The binder covers a patch of strands and loops on a PemK-like protein from Parabacteroides, a surface that mixes aromatic and aliphatic side chains with a few charged ones. The binder is a nanobody, and residues are numbered sequentially along each chain. All structures and binding effects described here are predicted by computer, not measured in a laboratory.

Target sequence: MKVHQRDIIEVNYLFPDGTTKPHMAIVVSNDELQETEDFFYIAMISSKNYNPQYTYPLDNEMLTKPLSKKSYVICQLIGGYTERDVVKICSRIKSPAFQEVIEKIKQTIF

Starting binder sequence: QVQLVESGGGSVQAGGSLRLSCAASGQTSRIGIYGWFRQAPGKEREGVAALMDALDITYYADSVKGRFTVSLDNAKNTVYLQMNSLKPEDTALYYCAAQGPGVFIRMGEKDYDYWGQGTQVTVSA

Co-folded model of the target and the binder:
Amino acid sequence: MKVHQRDIIEVNYLFPDGTTKPHMAIVVSNDELQETEDFFYIAMISSKNYNPQYTYPLDNEMLTKPLSKKSYVICQLIGGYTERDVVKICSRIKSPAFQEVIEKIKQTIF
Amino acid sequence: QVQLVESGGGSVQAGGSLRLSCAASGQTSRIGIYGWFRQAPGKEREGVAALMDALDITYYADSVKGRFTVSLDNAKNTVYLQMNSLKPEDTALYYCAAQGPGVFIRMGEKDYDYWGQGTQVTVSA
Repeated sequence: MKVHQRDIIEVNYLFPDGTTKPHMAIVVSNDELQETEDFFYIAMISSKNYNPQYTYPLDNEMLTKPLSKKSYVICQLIGGYTERDVVKICSRIKSPAFQEVIEKIKQTIF
Repeated sequence: QVQLVESGGGSVQAGGSLRLSCAASGQTSRIGIYGWFRQAPGKEREGVAALMDALDITYYADSVKGRFTVSLDNAKNTVYLQMNSLKPEDTALYYCAAQGPGVFIRMGEKDYDYWGQGTQVTVSA
């Protein structure tokens, strides 16, 4: 399933036994990467504010569709996924809030 | 450095329960994933359960699913393994282990950087 930057999606999270479970994430990479490599980067989303220093809280006003739980972008947990790993598209973060997410990721990683 | 200290081991009859504790100290902000491993006499050390609190994810080996539960008390930096419906084959030295942050839980011994000394669990028939 093709995705776009700022999409909030569910990806197949792989466990050590080879089973999968859907887990929420936000697409952070630009769309050209996916077109070129069939690959994109995400930041994981959790209902836990595990380390507030590195999380970005999601408010429903930031989103095109509300989420069922209070959620946090976990800016230190960046992963690489492919279109085959996408379960569904749940929502999308609006551009002003996305810019803040990217700034948080930059400050956390770079 | 991170230090891990297990407690709560002991002897119990089959069908019984035990709760293991693992207290983490030192640079605990380096911990992303807690794991429980066990080593029965004459066997290799095997992964039993893991917890990644950041993503609210737990993992269990097939041999313990439905009987064991891993949990974390963030305030105390203490991870627990609740072991119910114990069987003689659960007899082993149980280790707490920790690894740094990652997106995926891994259950190989080499994936874990910090290890406790172990606590003995003995289940009699």

At the start, the binder's CDR2 loop lies against target Y13, F15, H23, M44 and L77, and reaches the target loops carrying P16, D17, K48 and Y50. CDR3 meets target Y13, P16, M44 and Y81. Each step mutates the running best, initially this starting binder.

## Step 1: positions 57 and 103

Does I57N+V103M rate as positive, negative or null for predicted affinity? Null, most likely. In CDR2, N57 keeps isoleucine's contacts with target Y13, F15 and H23 and adds a hydrogen bond to K21. In CDR3, the longer M103 reaches beyond target M44 to L77 and I78. The extra contacts bring no clear benefit, so neither mutation is kept.

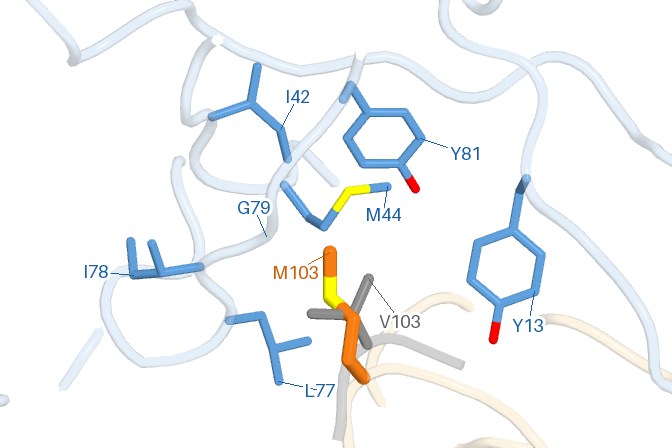
V103M beside target M44, L77 and I78, with the old side chain gray, the new one orange and target residues blue. These views use one predicted model apiece and draw its polar contacts as dashes; the text counts only contacts that most of the models share.

## Step 2: positions 54, 57 and 59

Is A54V+I57L+Y59V an upgrade over the running best for binding? No, it is predicted to be a steep downgrade, with no reliable placement on the target. These CDR2 residues previously touched target Y50 (A54), Y13, F15 and H23 (I57), and F15, P16 and D17 (Y59). All three replacements are hydrophobic, so shape may be the problem.

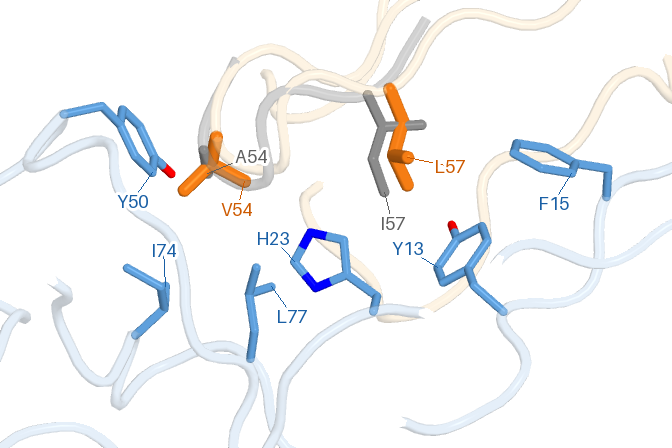
A54V and I57L with target Y13, F15, H23 and Y50.

## Step 3: positions 102, 105 and 107

Could G102I+I105T+M107L cost the binder some of its grip? Yes, the predicted grip loosens greatly, and the binding position becomes uncertain. Before, G102 grazes target L77, the I105 backbone hydrogen-bonds to Y13, and M107 rests on P16. Replacing a flexible glycine with a branched residue may distort CDR3, though any of the three could be responsible.

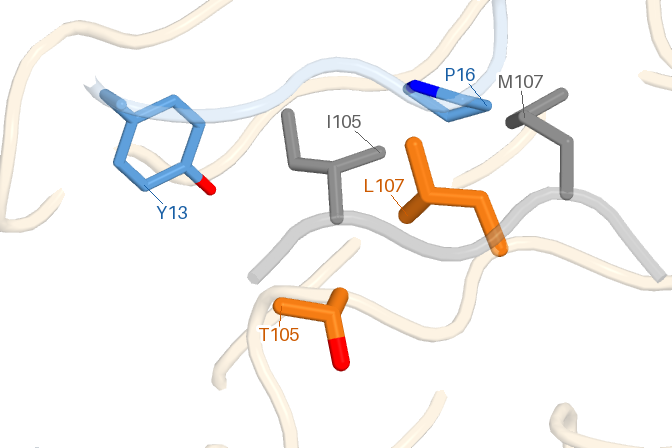
I105T and M107L, overlaid on the earlier design's pose, with target Y13 and P16.

## Step 4: positions 58 and 103

Does T58Y+V103F render the binder less effective at binding? No, it is predicted to be more effective. Valine 103 packed only on target M44. Phenylalanine keeps the backbone hydrogen bond to Y13 and spreads across Y13, I42, M44, L77, I78, G79 and Y81, apparently filling a largely hydrophobic pocket. Residue 58 only brushes target F15 either way, making F103 the likelier contributor, though it is not tested alone. Both mutations carry forward.

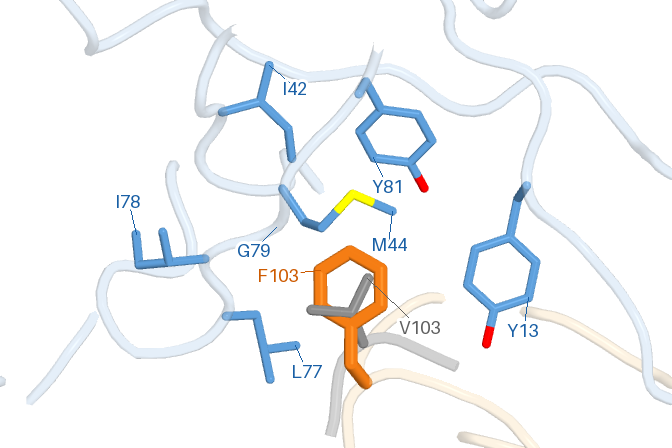
V103F among target Y13, I42, M44, L77, I78, G79 and Y81.

## Step 5: positions 53 and 59

Does the D53E+Y59L variant bind more tightly than the running best? No, predicted binding is weaker. The longer E53 touches target Y50 instead of pairing with K48, and binder D56 loses its salt bridge to K48 too. L59 holds target F15 and P16 but not D17, whose salt bridge with binder K65 also goes. The lost charge pairs plausibly explain the decline.

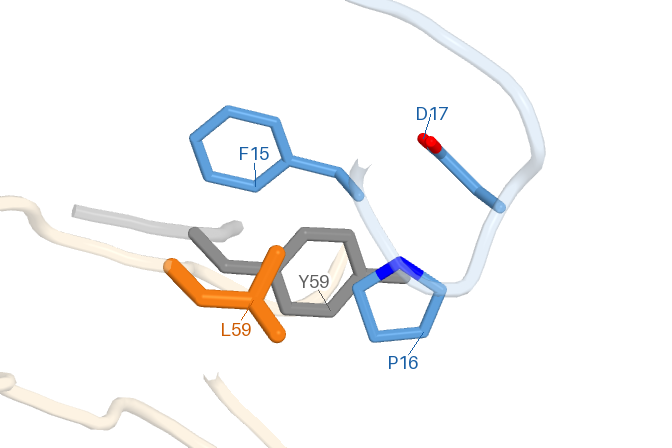
Y59L beside target F15, P16 and D17.

## Step 6: positions 59 and 103

Would Y59L+F103Y tighten or loosen the grip? Loosen it considerably, according to the prediction. L59 retains only target P16. Y103 gains a hydrogen bond to target Y81 but gives up I42 and L77, while binder F104 leaves Y13 and M107 leaves P16. A hydroxyl may sit poorly in this greasy pocket, although the smaller residue at 59 may share the blame.

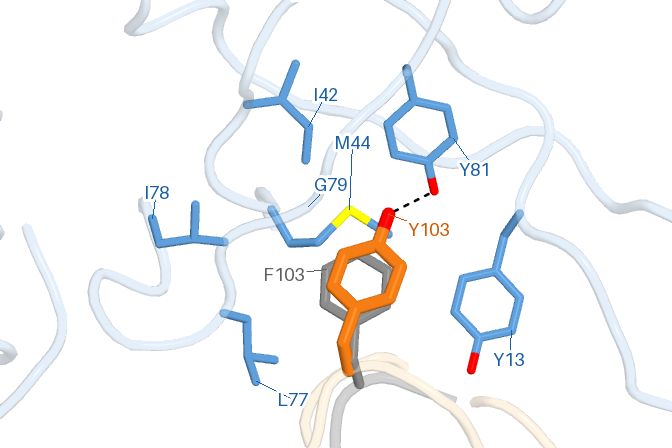
F103Y with target I42, M44, L77 and Y81.

## Step 7: positions 55 and 58

Is L55R+Y58D positive, negative or null for affinity? Strongly negative, the prediction suggests, and no dependable complex emerges. Binder L55 normally nestles against target H23, M44 and L77, a mostly nonpolar setting that probably suits a charged arginine badly. Y58 had little contact to lose, but aspartate introduces another charge.

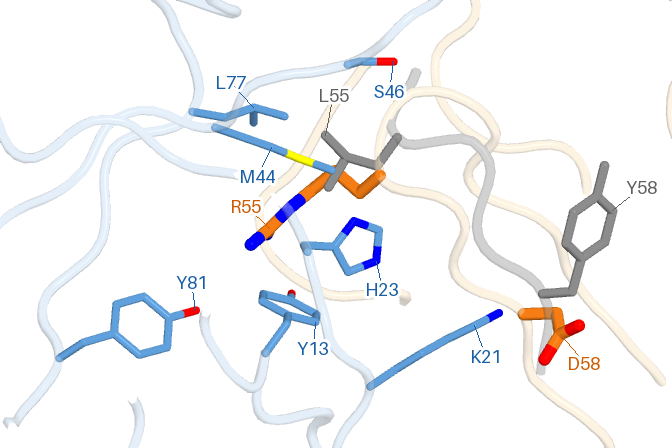
L55R and Y58D with target H23, M44 and L77.

## Step 8: positions 30 and 105

Is R30S+I105L an upgrade for binding? Yes, it is a predicted upgrade. Residue 30, in CDR1, has no lasting contact before or after. L105 keeps isoleucine's backbone hydrogen bond to target Y13 and its packing on P16, and binder L55 now touches Y13. Such small contact changes do not really explain the gain. Both mutations join the running best.

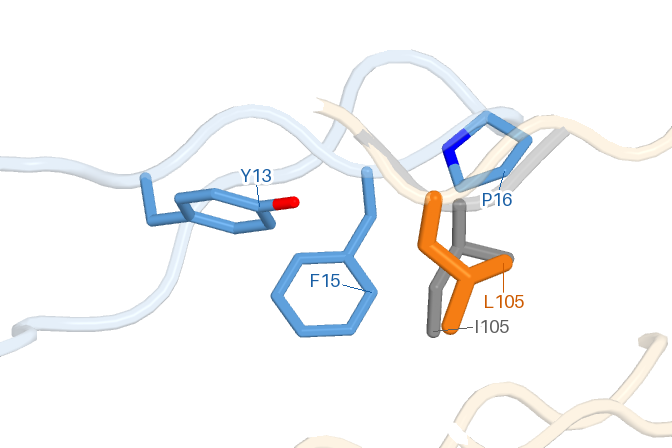
I105L near target Y13, F15 and P16.

## Step 9: positions 32 and 59

Could G32D+Y59F cost the binder some grip? No, the modelled grip stays about as before. F59 covers target F15, P16 and D17 just as tyrosine does, suggesting that the hydroxyl is dispensable. D32 skims target Q76 and L77, where glycine made no steady contact. Binder M52 gains target L77 and F104 gains L14, but the running best stands.

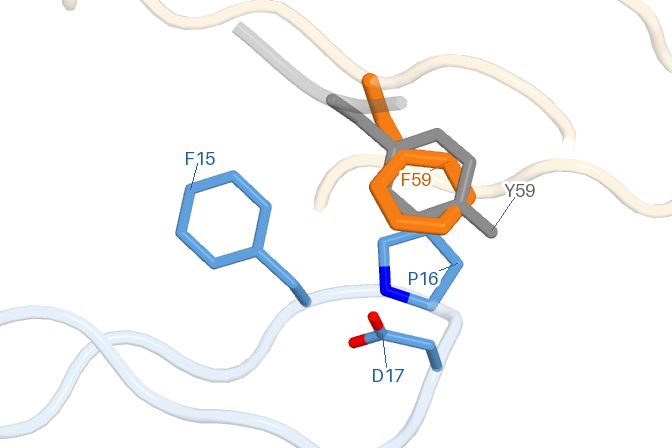
Y59F against target F15, P16 and D17.

## Step 10: positions 56, 57 and 103

Does D56F+I57E+F103V make the binder less effective? Yes, far less effective in the prediction, which finds no convincing pose. The mutations remove an acid that pairs with target K48, put a charge where I57 lay against target aromatic rings, and shrink the pocket-filling F103. Each is a plausible liability.

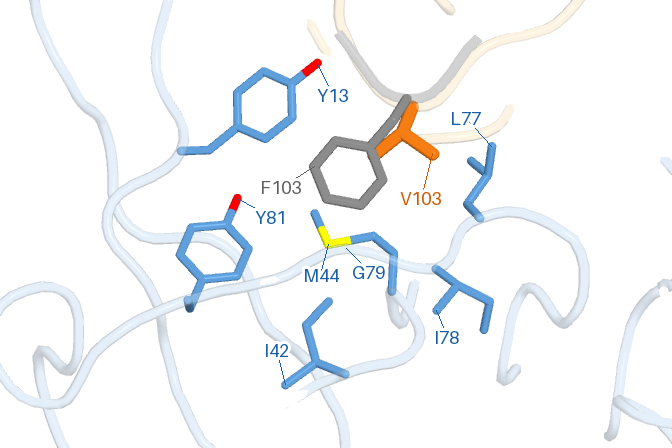
F103V, overlaid on the earlier design's pose, with target Y13, I42, M44 and Y81.

## Step 11: positions 59 and 100

Does the Y59F+G100R variant bind more tightly? No, computed binding is essentially unchanged. F59 again preserves the contacts with target F15, P16 and D17, and CDR3 residue 100 stays clear of the target as either glycine or arginine. The pair is not adopted.

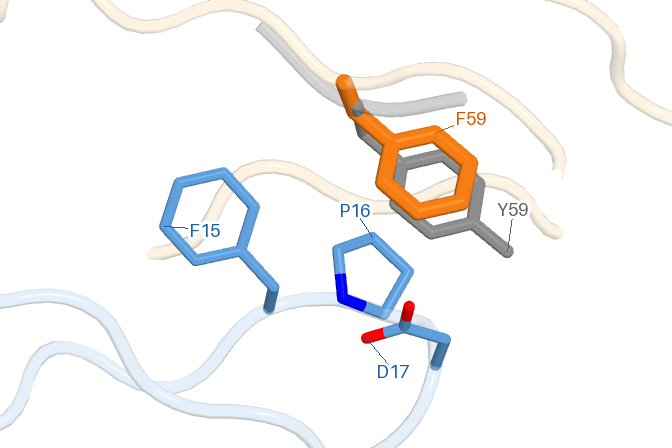
Y59F alongside target F15, P16 and D17.

## Step 12: positions 56 and 103

Would D56G+F103Y tighten or loosen the grip? It is predicted to loosen it sharply. G56 forfeits both the packing and the salt bridge with target K48. As in step 6, Y103 hydrogen-bonds to target Y81 but loses I42, and binder F104 comes off Y13. The repeat casts suspicion on the hydroxyl, though both times another mutation accompanies it.

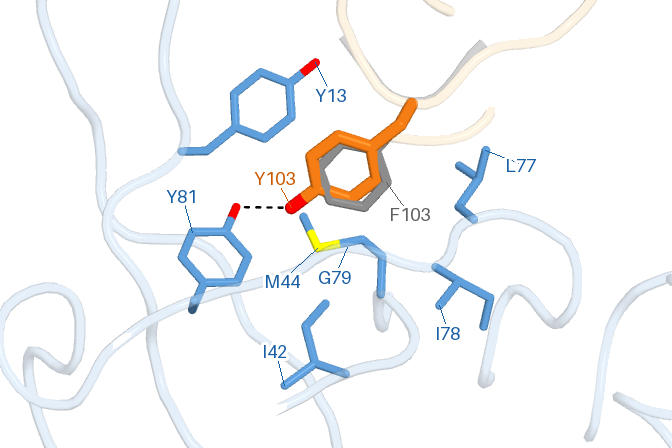
F103Y with target Y13, I42 and Y81.

## Step 13: positions 103 and 104

How does F103L+F104I rate for affinity: positive, negative or null? Very negative, by prediction. L103 keeps the backbone hydrogen bond but packs only on target M44, and I104 scarcely reaches Y13, on which F104 rested. Hydrophobicity alone seems insufficient here, since these smaller side chains cannot cover the surface that the rings did.

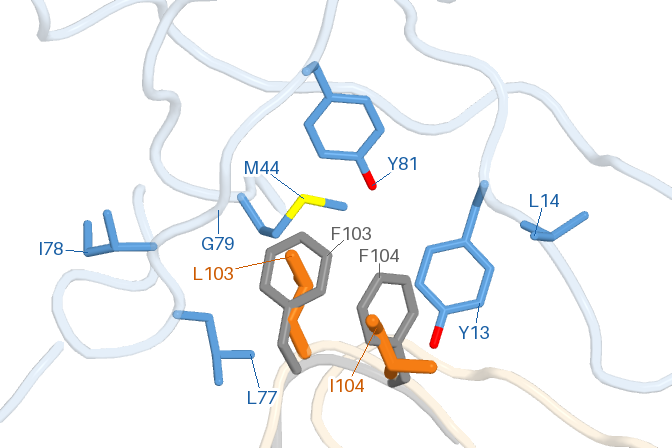
F103L and F104I with target Y13, M44 and Y81.

## Step 14: positions 56 and 58

Is D56R+Y58N an upgrade over the running best? No, it is a large predicted downgrade. R56 hydrogen-bonds to target S47 and still lies against K48, but a salt bridge has become a meeting of like charges, which is the likeliest cause. N58, like tyrosine, only grazes target F15.

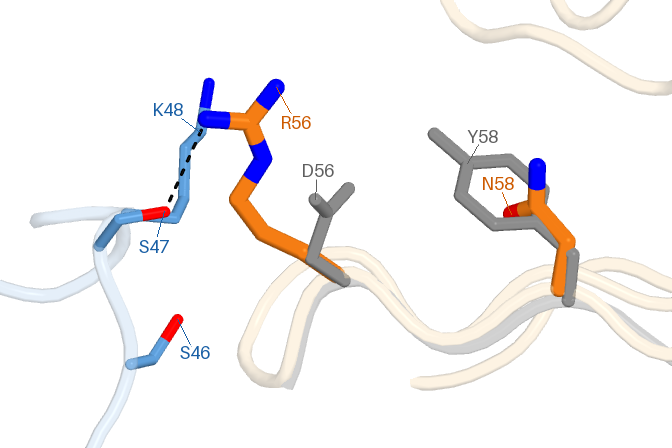
D56R and Y58N near target S46, S47 and K48.

## Step 15: positions 102 and 105

Could G102S+L105V cost the binder some grip? Yes, the predicted grip loosens. S102 skims target L77 as glycine did. The shorter V105 keeps the backbone hydrogen bond to target Y13 but loses P16, and binder L55 slips off Y13. Either reduced packing or a less flexible CDR3 could be the reason.

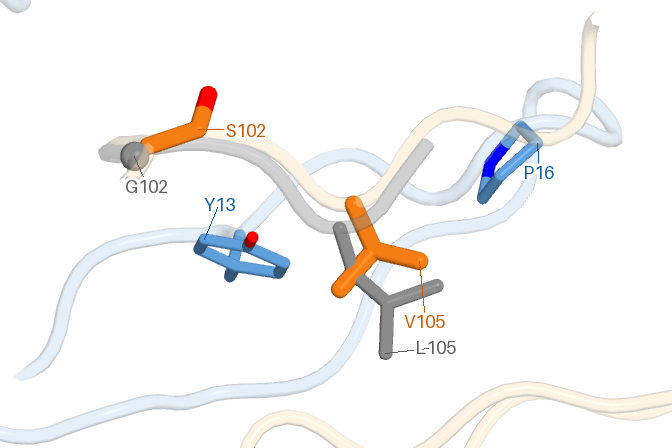
L105V and G102S with target Y13 and P16.

## Step 16: positions 56 and 59

Does D56Y+Y59F render the binder less effective? Yes, it is predicted to be much less effective, with no trustworthy pose. Y59F is tolerated in steps 9 and 11, which points to D56Y. Tyrosine is bulkier than aspartate and cannot form its salt bridge with target K48.

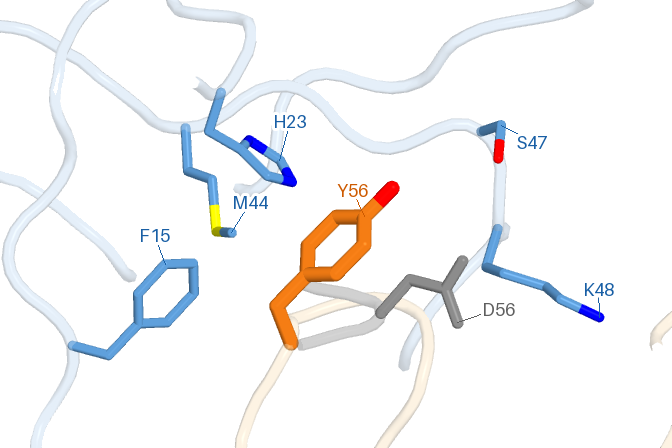
D56Y near target S47 and K48.

## Step 17: positions 32, 59 and 100

Does the G32D+Y59F+G100R variant bind more tightly than the running best? Yes, it is predicted to. D32 brushes target Y50, R100 makes no steady contact, and F59 holds P16 and D17 but leaves F15. Binder M52 gains target L77 and F104 gains L14, while L105 loses P16. The same gains appear in step 9 without benefit, so contacts do not explain the result. Replacing both glycines might steady the loops. All three mutations carry forward.

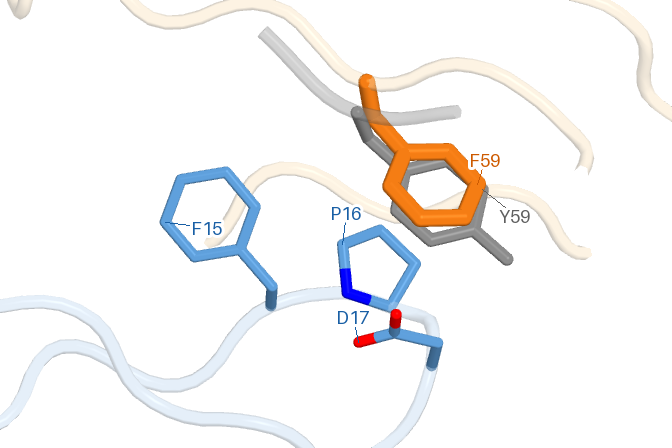
Y59F with target F15, P16 and D17.

## Step 18: positions 55, 57 and 59

Would L55N+I57S+F59L tighten or loosen the grip? Loosen it drastically, the prediction says, leaving no credible pose. Polar residues replace L55, which packed on target Y13, H23, M44 and L77, and I57, which packed on Y13 and F15. The ring against target P16 and D17 goes too. Together these changes probably strip CDR2 of too much nonpolar surface.

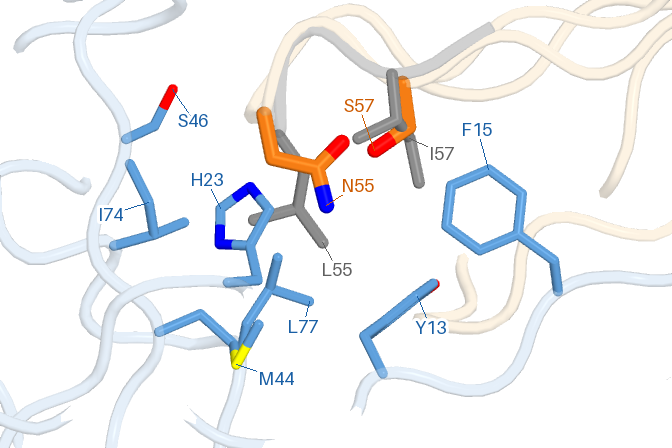
L55N and I57S, overlaid on the earlier design's pose, with target Y13, F15, H23, M44 and L77.

## What this target wants

The best design overall comes from step 17 and carries R30S+G32D+T58Y+Y59F+G100R+V103F+I105L. Its interface is modelled with confidence, and it is predicted to bind far better than the starting binder.

Final binder sequence: QVQLVESGGGSVQAGGSLRLSCAASGQTSSIDIYGWFRQAPGKEREGVAALMDALDIYFYADSVKGRFTVSLDNAKNTVYLQMNSLKPEDTALYYCAAQRPGFFLRMGEKDYDYWGQGTQVTVSA

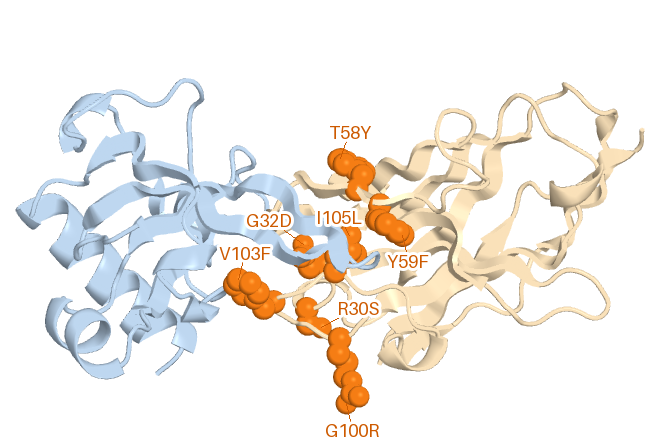
The final complex, with the target pale blue, the binder pale orange and the side chains that differ from the start as orange spheres.

The predictions favor an interface carried by CDR2 and CDR3, although mutations always come in groups, so single-position preferences are inferences. Binder position 103 does best with phenylalanine, filling the pocket lined by target Y13, I42, M44, L77, I78, G79 and Y81. A second phenylalanine at 104 covers target Y13 and L14. Leucine is favored at 105, and the backbones of 103 and 105 both hydrogen-bond to target Y13.

In CDR2, the predictions favor aspartates at 53 and 56 to pair with target K48, a small alanine at 54 against Y50, and leucine at 55 against Y13, H23, M44 and L77. Isoleucine suits 57, though asparagine is tolerated in one pairing. Position 59 prefers an aromatic ring, tyrosine or phenylalanine, over target P16 and D17.

The changes to avoid, on these predictions, are replacing either aspartate, making 55 polar or charged, putting a hydroxyl on 103, and trading the rings at 59, 103 or 104 for aliphatic side chains. Glycine 102 also seems best left alone. Extra hydrogen bonds do not appear to make up for lost packing or a lost salt bridge.